# Fitting a nanobody to a CpXC domain-containing protein

This site on a CpXC domain-containing protein from Acidobacteriota posed a mixed chemical problem. Its strands presented aromatic and aliphatic side chains alongside arginines, while its loops carried several aspartates. A binder had to cover the greasy surface while accommodating charges of both signs.

Target sequence: MALDERDFFISRNDTRSDRLTCPRCKRVNEYQMRWVVRTRKDRIPPGADERDRALFAKLRDYMIRVDDSVTCKTCGKKFDIPSQHSLVFLQT

Starting nanobody (VHH): QVQLQESGGGLVQPGGSLRLSCAASGTDLVLYELGWYRQAPGKERELVASILLFGSAKYAESVEGRFTISRDNVKNTLYLQMNSLKPEDTAMYYCRDEVTDSWGQGTQVTVSS

Predicted structure:
Amino acid sequence: MALDERDFFISRNDTRSDRLTCPRCKRVNEYQMRWVVRTRKDRIPPGADERDRALFAKLRDYMIRVDDSVTCKTCGKKFDIPSQHSLVFLQT
Amino acid sequence: QVQLQESGGGLVQPGGSLRLSCAASGTDLVLYELGWYRQAPGKERELVASILLFGSAKYAESVEGRFTISRDNVKNTLYLQMNSLKPEDTAMYYCRDEVTDSWGQGTQVTVSS
């Protein structure tokens, strides 16, 4: 691989509201979560080898949540956000 | 919060091998963009290897061909296989979640006769 996988994407920051249930007090509150949105470039960058081209062909747009914990707005307990929802593939 | 714990370091002779592991803890944790870094005394922390969402790996020039990064998504574990170790590989090795910027506490690798 002559290029890094990250070089195939345009990245931008995004903020989204999520509703989460506190494990201590059971209250549901809204939290602002930071996300990185990665969109595949229209064209493969210069300097690509055959392995880079094969990888580029199978890439999908996605976003990943940067925040992995929050502090409950009601009771103050810091708790983890389940990571199984931290990756979202984006479809057209 | 992601918690990362490295293991597998130790003392090894030049030419030897070690396999480092990085375990992630947390409910339903899946790590997607991961790296190994190292810091020798008096030097800056440097990237050793990274593995990204689609499985591509990148290596520092000084370790390419000798080290292999991999991950096991079932066990939520990142690995670094280190072969043909040299004294200049002596450092504290850290794993990092590249997205959350979370670091482990490190494992010492010492290559000495």
């Amino acid at each position: 691989m002559a290029l890094d996988e990250r070089d195939f994407f345009i990245s931008r920051n995004d903020t989204r509201s999520d509703r989460l249930t506190c494990p201590r007090c059971k209250r549901v509150n809204e939290y602002q979560m930071r996300w990185v949105v990665r969109t595949r470039k229209d064209r493969i960058p210069p300097g690509a080898d055959e392995r880079d081209r094969a990888l580029f062909a199978k890439l999908r747009d996605y976003m990943i949540r940067v925040d992995d914990s929050v502090t409950c707005k009601t009771c103050g307990k810091k708790f983890d956000i389940p990571s199984q929802h931290s990756l979202v593939f984006l479809q057209t | 919060q992601v918690q990362l714990q490295e293991s597998g370091g130790g003392l090894v002779q030049p030419g030897g091998s070690l396999r480092l592991s990085c375990a992630a803890s947390g409910t339903d944790l899946v790590l997607y963009e991961l790296g190994w870094y190292r810091q020798a005394p008096g030097k800056e922390r440097e990237l050793v290897a990274s593995i990204l969402l689609f499985g591509s790996a990148k290596y520092a020039e000084s370790v390419e061909g000798r080290f292999t990064i991999s991950r096991d998504n079932v066990k939520n574990t990142l690995y670094l296989q280190m072969n043909s170790l040299k004294p200049e590989d002596t450092a504290m090795y850290y794993c990092r979640d590249e997205v959350t910027d979370s670091w482990g506490q490190g494992t010492q690798v010492t290559v000495s006769s």

All structures, and all verdicts on whether binding rose, fell or held, were computed rather than measured. Numbering runs sequentially along each chain, not by an antibody scheme. Each round made substitutions in the working design, meaning the best binder so far, and they were kept only if the variant ranked higher.

## Round 1: L53S and F54L

In the binder's CDR2, L53 lay against target Y62, L87 and F89, while F54 touched E5, F9, L59, R60, Y62 and F89. With serine and leucine in their places, the variant was predicted to bind far worse. No reliable binding mode emerged. Lost hydrophobic surface was a likely cause, though neither substitution could be blamed individually.

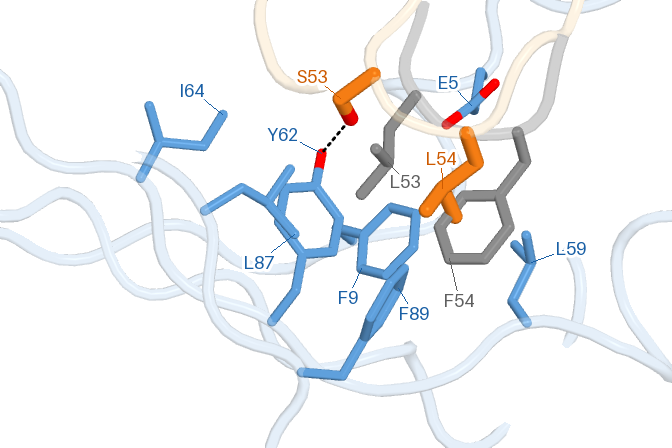
Binder L53S and F54L near target F9, Y62, L87 and F89, with old side chains gray, new ones orange and target residues blue. Here and below, any dashes link polar atoms that lie close in one sampled model; the discussion ignores those that don't recur across predictions.

## Round 2: L53I and F54A

The same pair, which covered target Y62 and F89 and made backbone hydrogen bonds to E5, became isoleucine and alanine. This variant ranked far lower and could not be placed with confidence. Isoleucine preserved greasiness, so the missing ring was the obvious suspect, but altered branching at 53 may also have mattered.

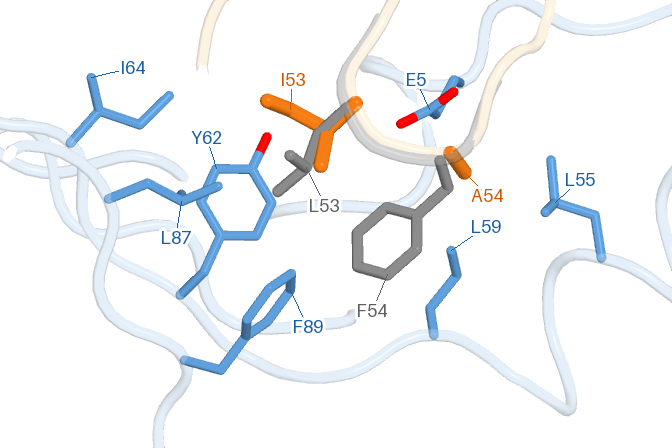
Binder L53I and F54A with target E5, L59, Y62, L87 and F89.

## Round 3: S56Q and V99Y

Binder S56 in CDR2 touched target M1 and hydrogen-bonded to E5, and V99 in CDR3 rested on target I64 and V66. Glutamine and tyrosine there came out behind in the prediction. The new pose was uncertain, so contacts offered no explanation, although either larger side chain might have crowded its neighbours.

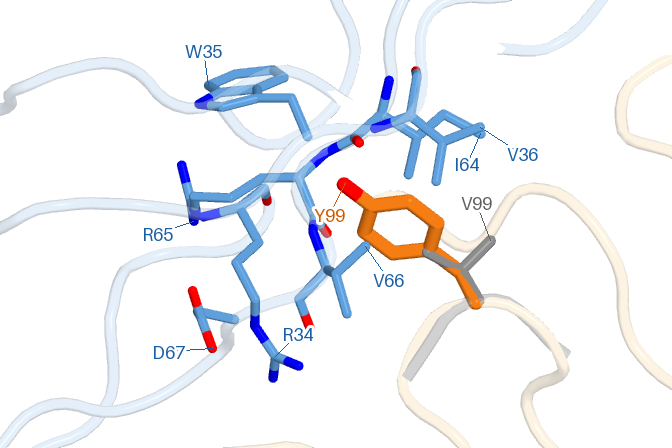
Binder V99Y, overlaid on the earlier design's pose, near target V36, I64 and V66.

## Round 4: E33D

E33 in the binder's CDR1 formed salt bridges with target R6 and R38, hydrogen-bonded to Y62 and touched I64. Shortening it to aspartate was predicted to be severely damaging. There was no dependable pose, but since the charge was unchanged, the carboxylate's reach probably mattered.

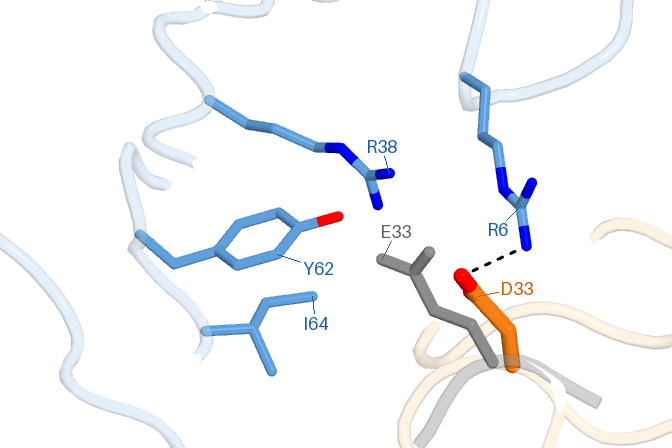
Binder E33D among target R6, R38, Y62 and I64.

## Round 5: D28T and L52G

Binder D28 in CDR1 touched target Q84 and made a backbone hydrogen bond to S83, while L52 in CDR2 leaned on target E5 and R6. The threonine and glycine variant was predicted to bind better and became the working design.

T28 hydrogen-bonded to the backbone of target I81 and touched S83, and G52 only grazed E5. Binder T27 and S50 gained hydrogen bonds to target D80 and D4, respectively, while the salt bridges from binder E33 to R6 and binder K58 to D4 disappeared. Removing a negative charge near target aspartates may have helped, as may freeing space at 52, but neither substitution was tested alone.

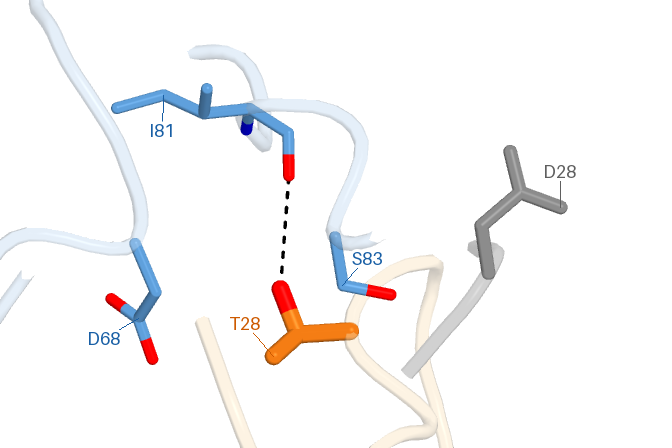
Binder D28T near target D68, I81 and S83, with the old binder overlaid on the new pose.

## Round 6: E33D

Aspartate was tried again in the new background, where binder E33 paired with target R38, hydrogen-bonded to Y62 and touched R6 and I64. It ranked far lower. D33 kept the R38 salt bridge and the R6 contact but lost Y62 and I64. This suggested that glutamate's extra methylene let it reach both the arginine and the tyrosine.

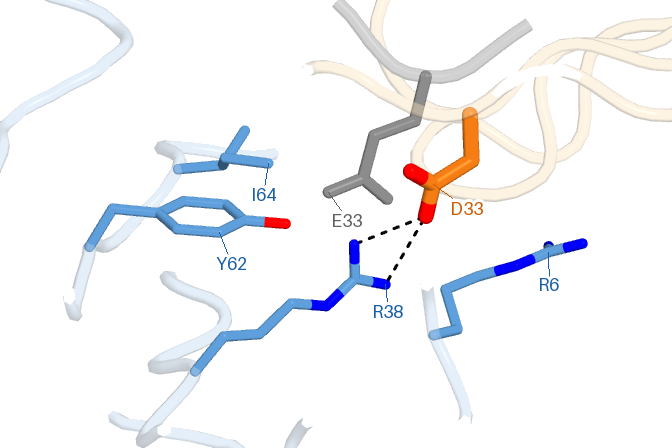
Binder E33D with target R6, R38, Y62 and I64.

## Round 7: K58W

K58 in the binder's CDR2 lay along target A2, L3 and D4 and hydrogen-bonded to the A2 backbone. Tryptophan came out ahead in the prediction and joined D28T and L52G in the working design.

W58 kept the same contacts. Elsewhere, binder T27 switched its hydrogen bond from target D80 to D68, while binder T28 and E33 settled against D80 and Y62, respectively. The lysine had already lost its salt bridge, so a broad ring plausibly covered this stretch better at little electrostatic cost.

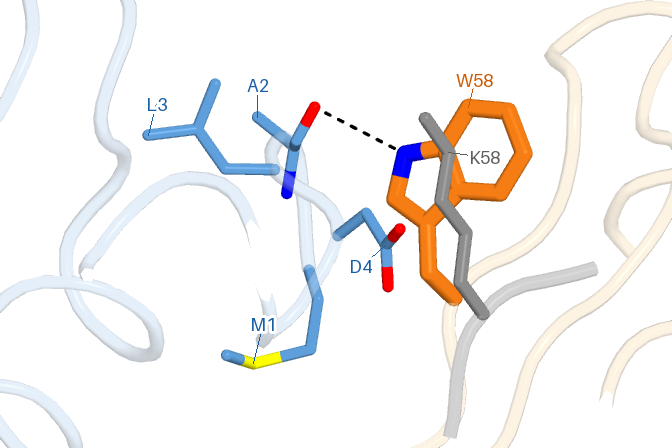
Binder K58W beside target M1, A2, L3 and D4.

## Round 8: G52R

Binder G52, which only brushed target E5, was replaced with arginine. The result was a far poorer predicted binder. R52 gained a salt bridge with target D4 and touched E5 and R6, but its positive charge sat close to that of R6. Repulsion and bulk probably outweighed the new ion pair.

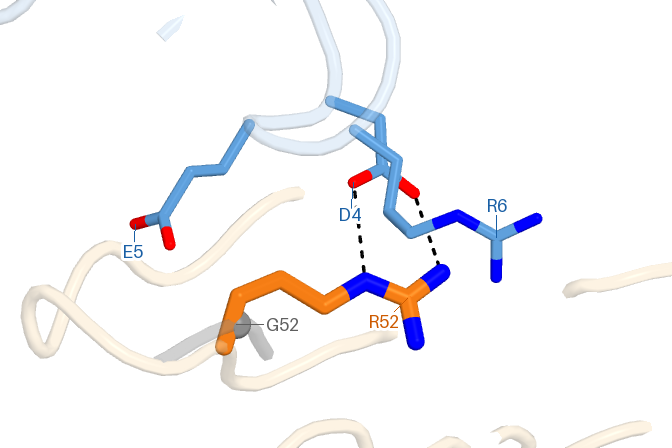
Binder G52R beside target D4, E5 and R6.

## Round 9: L53P and F54G

Binder L53 and F54 still covered the target patch around Y62 and F89, with their backbones bonded to E5. Proline and glycine there were predicted to bind far worse, and no trustworthy pose was found. The pair stripped away hydrophobic surface and may also have distorted the loop, since proline lacks a backbone NH and glycine adds flexibility.

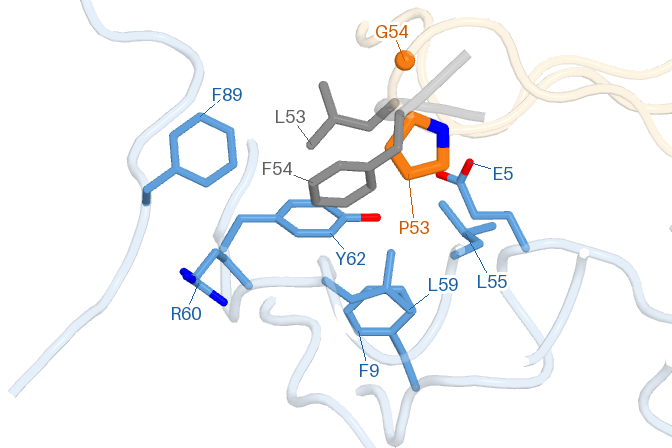
Binder L53P and F54G, overlaid on the earlier design's pose, near target E5, F9, Y62 and F89.

## Round 10: Y32D

Y32 in the binder's CDR1 rested against target I64 and L87. Aspartate fell far behind in the prediction, leaving the binding mode unresolved. A short, charged group was presumably a poor substitute for a ring against aliphatic side chains.

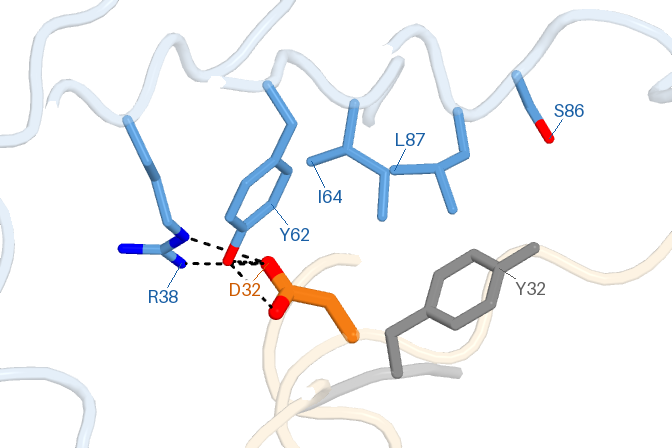
Binder Y32D near target R38, Y62, I64 and L87.

## Round 11: V99F

Binder V99, now touching target V36 and I64, was enlarged to phenylalanine. The variant ranked far lower. F99 kept both contacts and added R65 and V66, but binder T27 lost its hydrogen bond to target D68 and T28 lost contact with D80. The ring may have nudged CDR1 out of position.

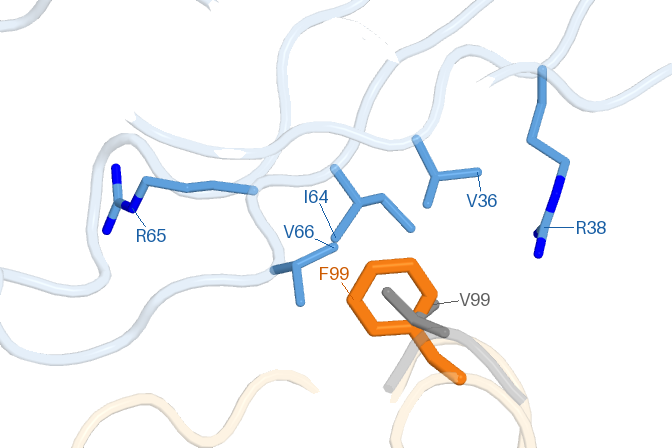
Binder V99F with target V36, I64, R65 and V66.

## Round 12: L29F

L29 in the binder's CDR1 lay against target D68. Phenylalanine was predicted to be tolerated, ranking about level, so the working design kept leucine. F29 merely skimmed target S83, which suggested that a close fit by this side chain was not essential.

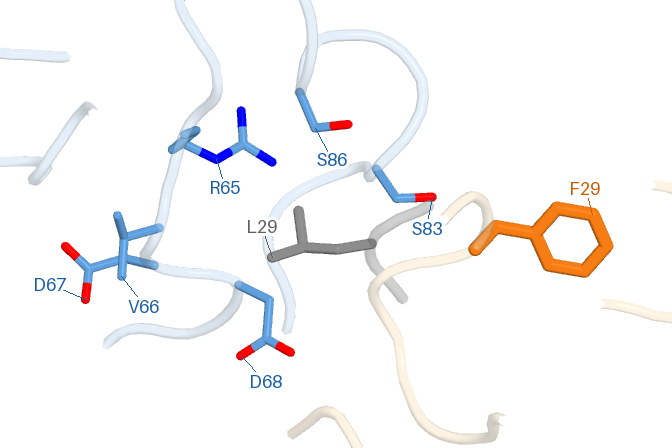
Binder L29F near target D67, D68 and S83.

## Round 13: L29D

The same binder leucine, in contact with target D68, next became aspartate. This was predicted to bind far worse. The complex could not be modelled confidently, but repulsion from target D67 and D68 was a reasonable explanation.

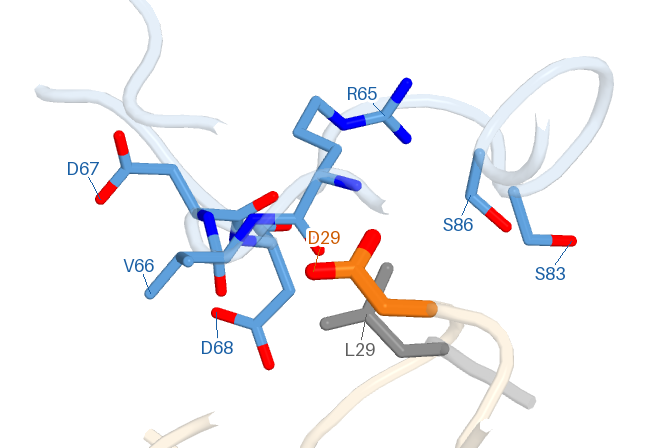
Binder L29D, overlaid on the earlier design's pose, near target D67, D68 and S83.

## Round 14: L29E

Glutamate, a longer acid, then replaced binder L29 beside target D68. It too came out far behind in the prediction, without a settled pose. Since both acids were penalized and bulky phenylalanine was not, charge seemed a likelier cause than size.

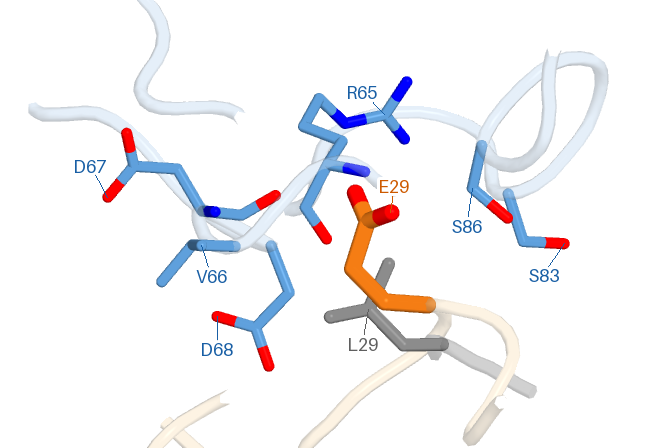
Binder L29E, overlaid on the earlier design's pose, near target D67, D68 and S83.

## Round 15: G52Y

Binder G52, with its faint contact to target E5, was changed to tyrosine. The variant ranked lower. Y52 lay across target D4, E5 and R6 and hydrogen-bonded to D4 and R6, but binder S56 lost its backbone hydrogen bond to E5, and W58 its bond to A2. Even uncharged bulk here appeared to disturb the rest of CDR2.

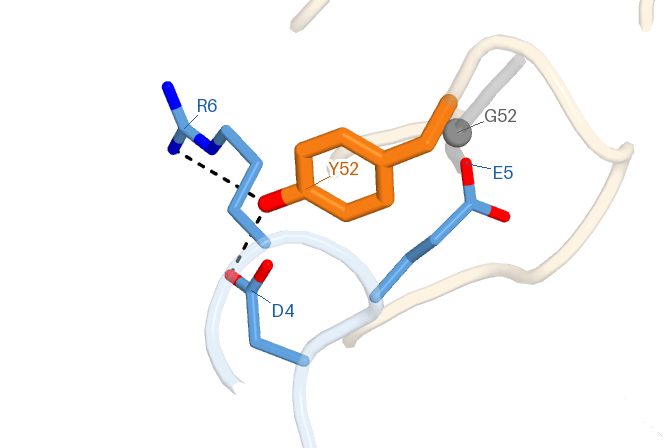
Binder G52Y beside target D4, E5 and R6.

## Round 16: Y32L and S56V

Binder Y32 touched target I64 and L87, and binder S56 hydrogen-bonded to E5 through both backbone and side chain. Leucine and valine there gave a much poorer predicted binder. L32 made no consistent contact. V56 kept the backbone bond and touched target E5 and L55, but lacked the hydroxyl for the other bond. Either loss could have contributed.

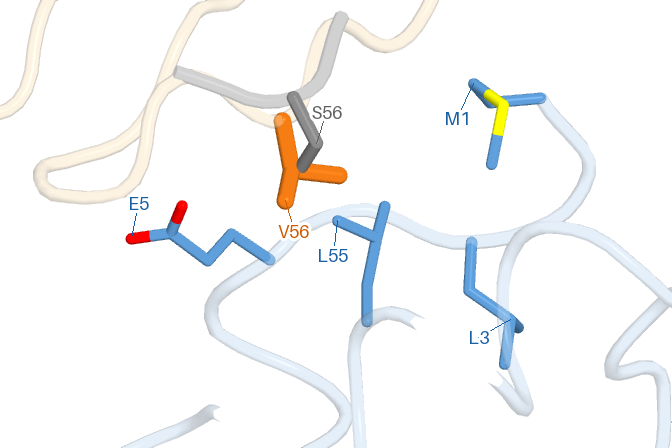
Binder S56V with target M1, L3, E5 and L55.

## Round 17: L53Y

Binder L53, nestled against target Y62, L87 and F89, was changed to tyrosine. The substitution was predicted to be highly damaging. Y53 retained L87, F89 and the backbone bond to E5 but lost Y62, and binder E33 also packed less closely against that target tyrosine. The space apparently suited leucine better than a longer ring with a polar tip.

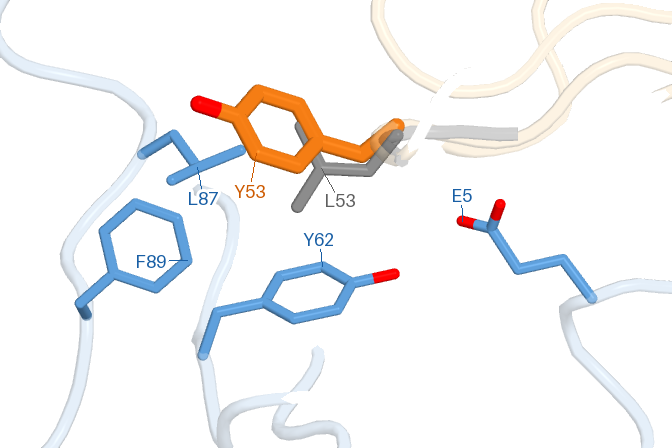
Binder L53Y with target E5, Y62, L87 and F89.

## Round 18: L29D and L53I

Binder L29 touched target D68, and binder L53 touched Y62, L87 and F89. With aspartate and isoleucine in their places, the variant ranked far lower and had no reliable pose. L29D alone had already caused a large drop, so this revealed little about isoleucine.

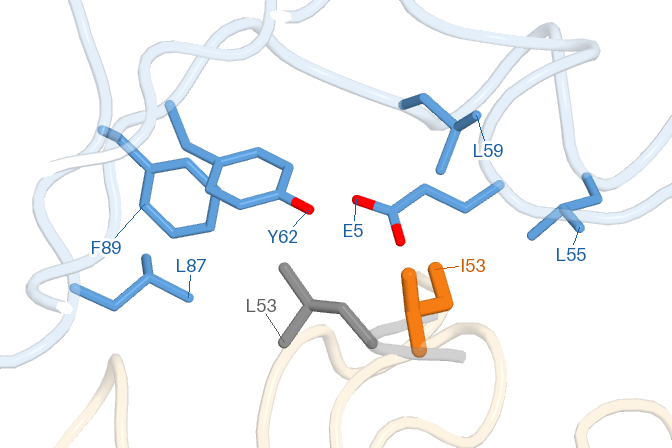
Binder L53I near target E5, Y62, L87 and F89.

## What this target wants from a binder

The best design carried D28T, L52G and K58W. It was predicted to bind far better than the starting nanobody, with moderate confidence in the modelled interface.

Final sequence: QVQLQESGGGLVQPGGSLRLSCAASGTTLVLYELGWYRQAPGKERELVASIGLFGSAWYAESVEGRFTISRDNVKNTLYLQMNSLKPEDTAMYYCRDEVTDSWGQGTQVTVSS

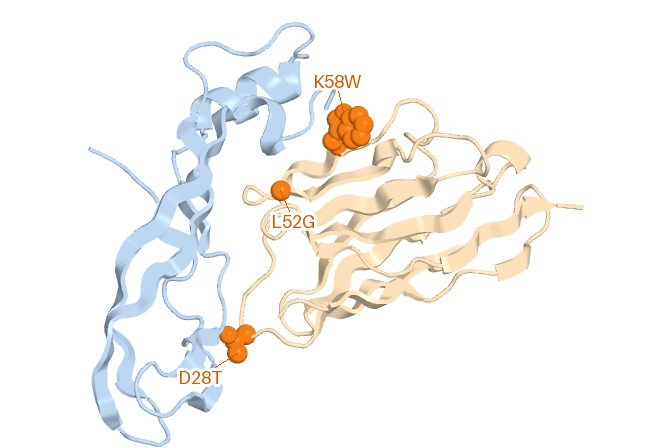
The whole final complex, with the target pale blue, the binder pale orange and side chains that differ from the start as orange spheres.

The predictions favored a hydrophobic centre, with binder L53 and F54 over target Y62 and F89, and binder Y32 and a compact V99 against target I64. Every variant that altered these positions ranked lower, although F54 was never changed alone. Beside them, binder position 33 needed glutamate, apparently for the reach to engage both target R38 and Y62.

Along the target's N-terminal stretch, the favored binder had tryptophan at 58, glycine at 52 and a serine at 56 that hydrogen-bonded to target E5. Facing the target's aspartates, it had neutral CDR1 residues: threonine at 28 and leucine or phenylalanine at 29. Support for T28 and S56 came only from paired substitutions.

The predictions argued against acids at binder positions 29 and 32, a shorter acid at 33, bulk or positive charge at 52, and aromatic rings at 53 and 99. At 52 and 99, larger side chains gained contacts while others were lost elsewhere, so a substitution was best judged by its effect on the whole interface.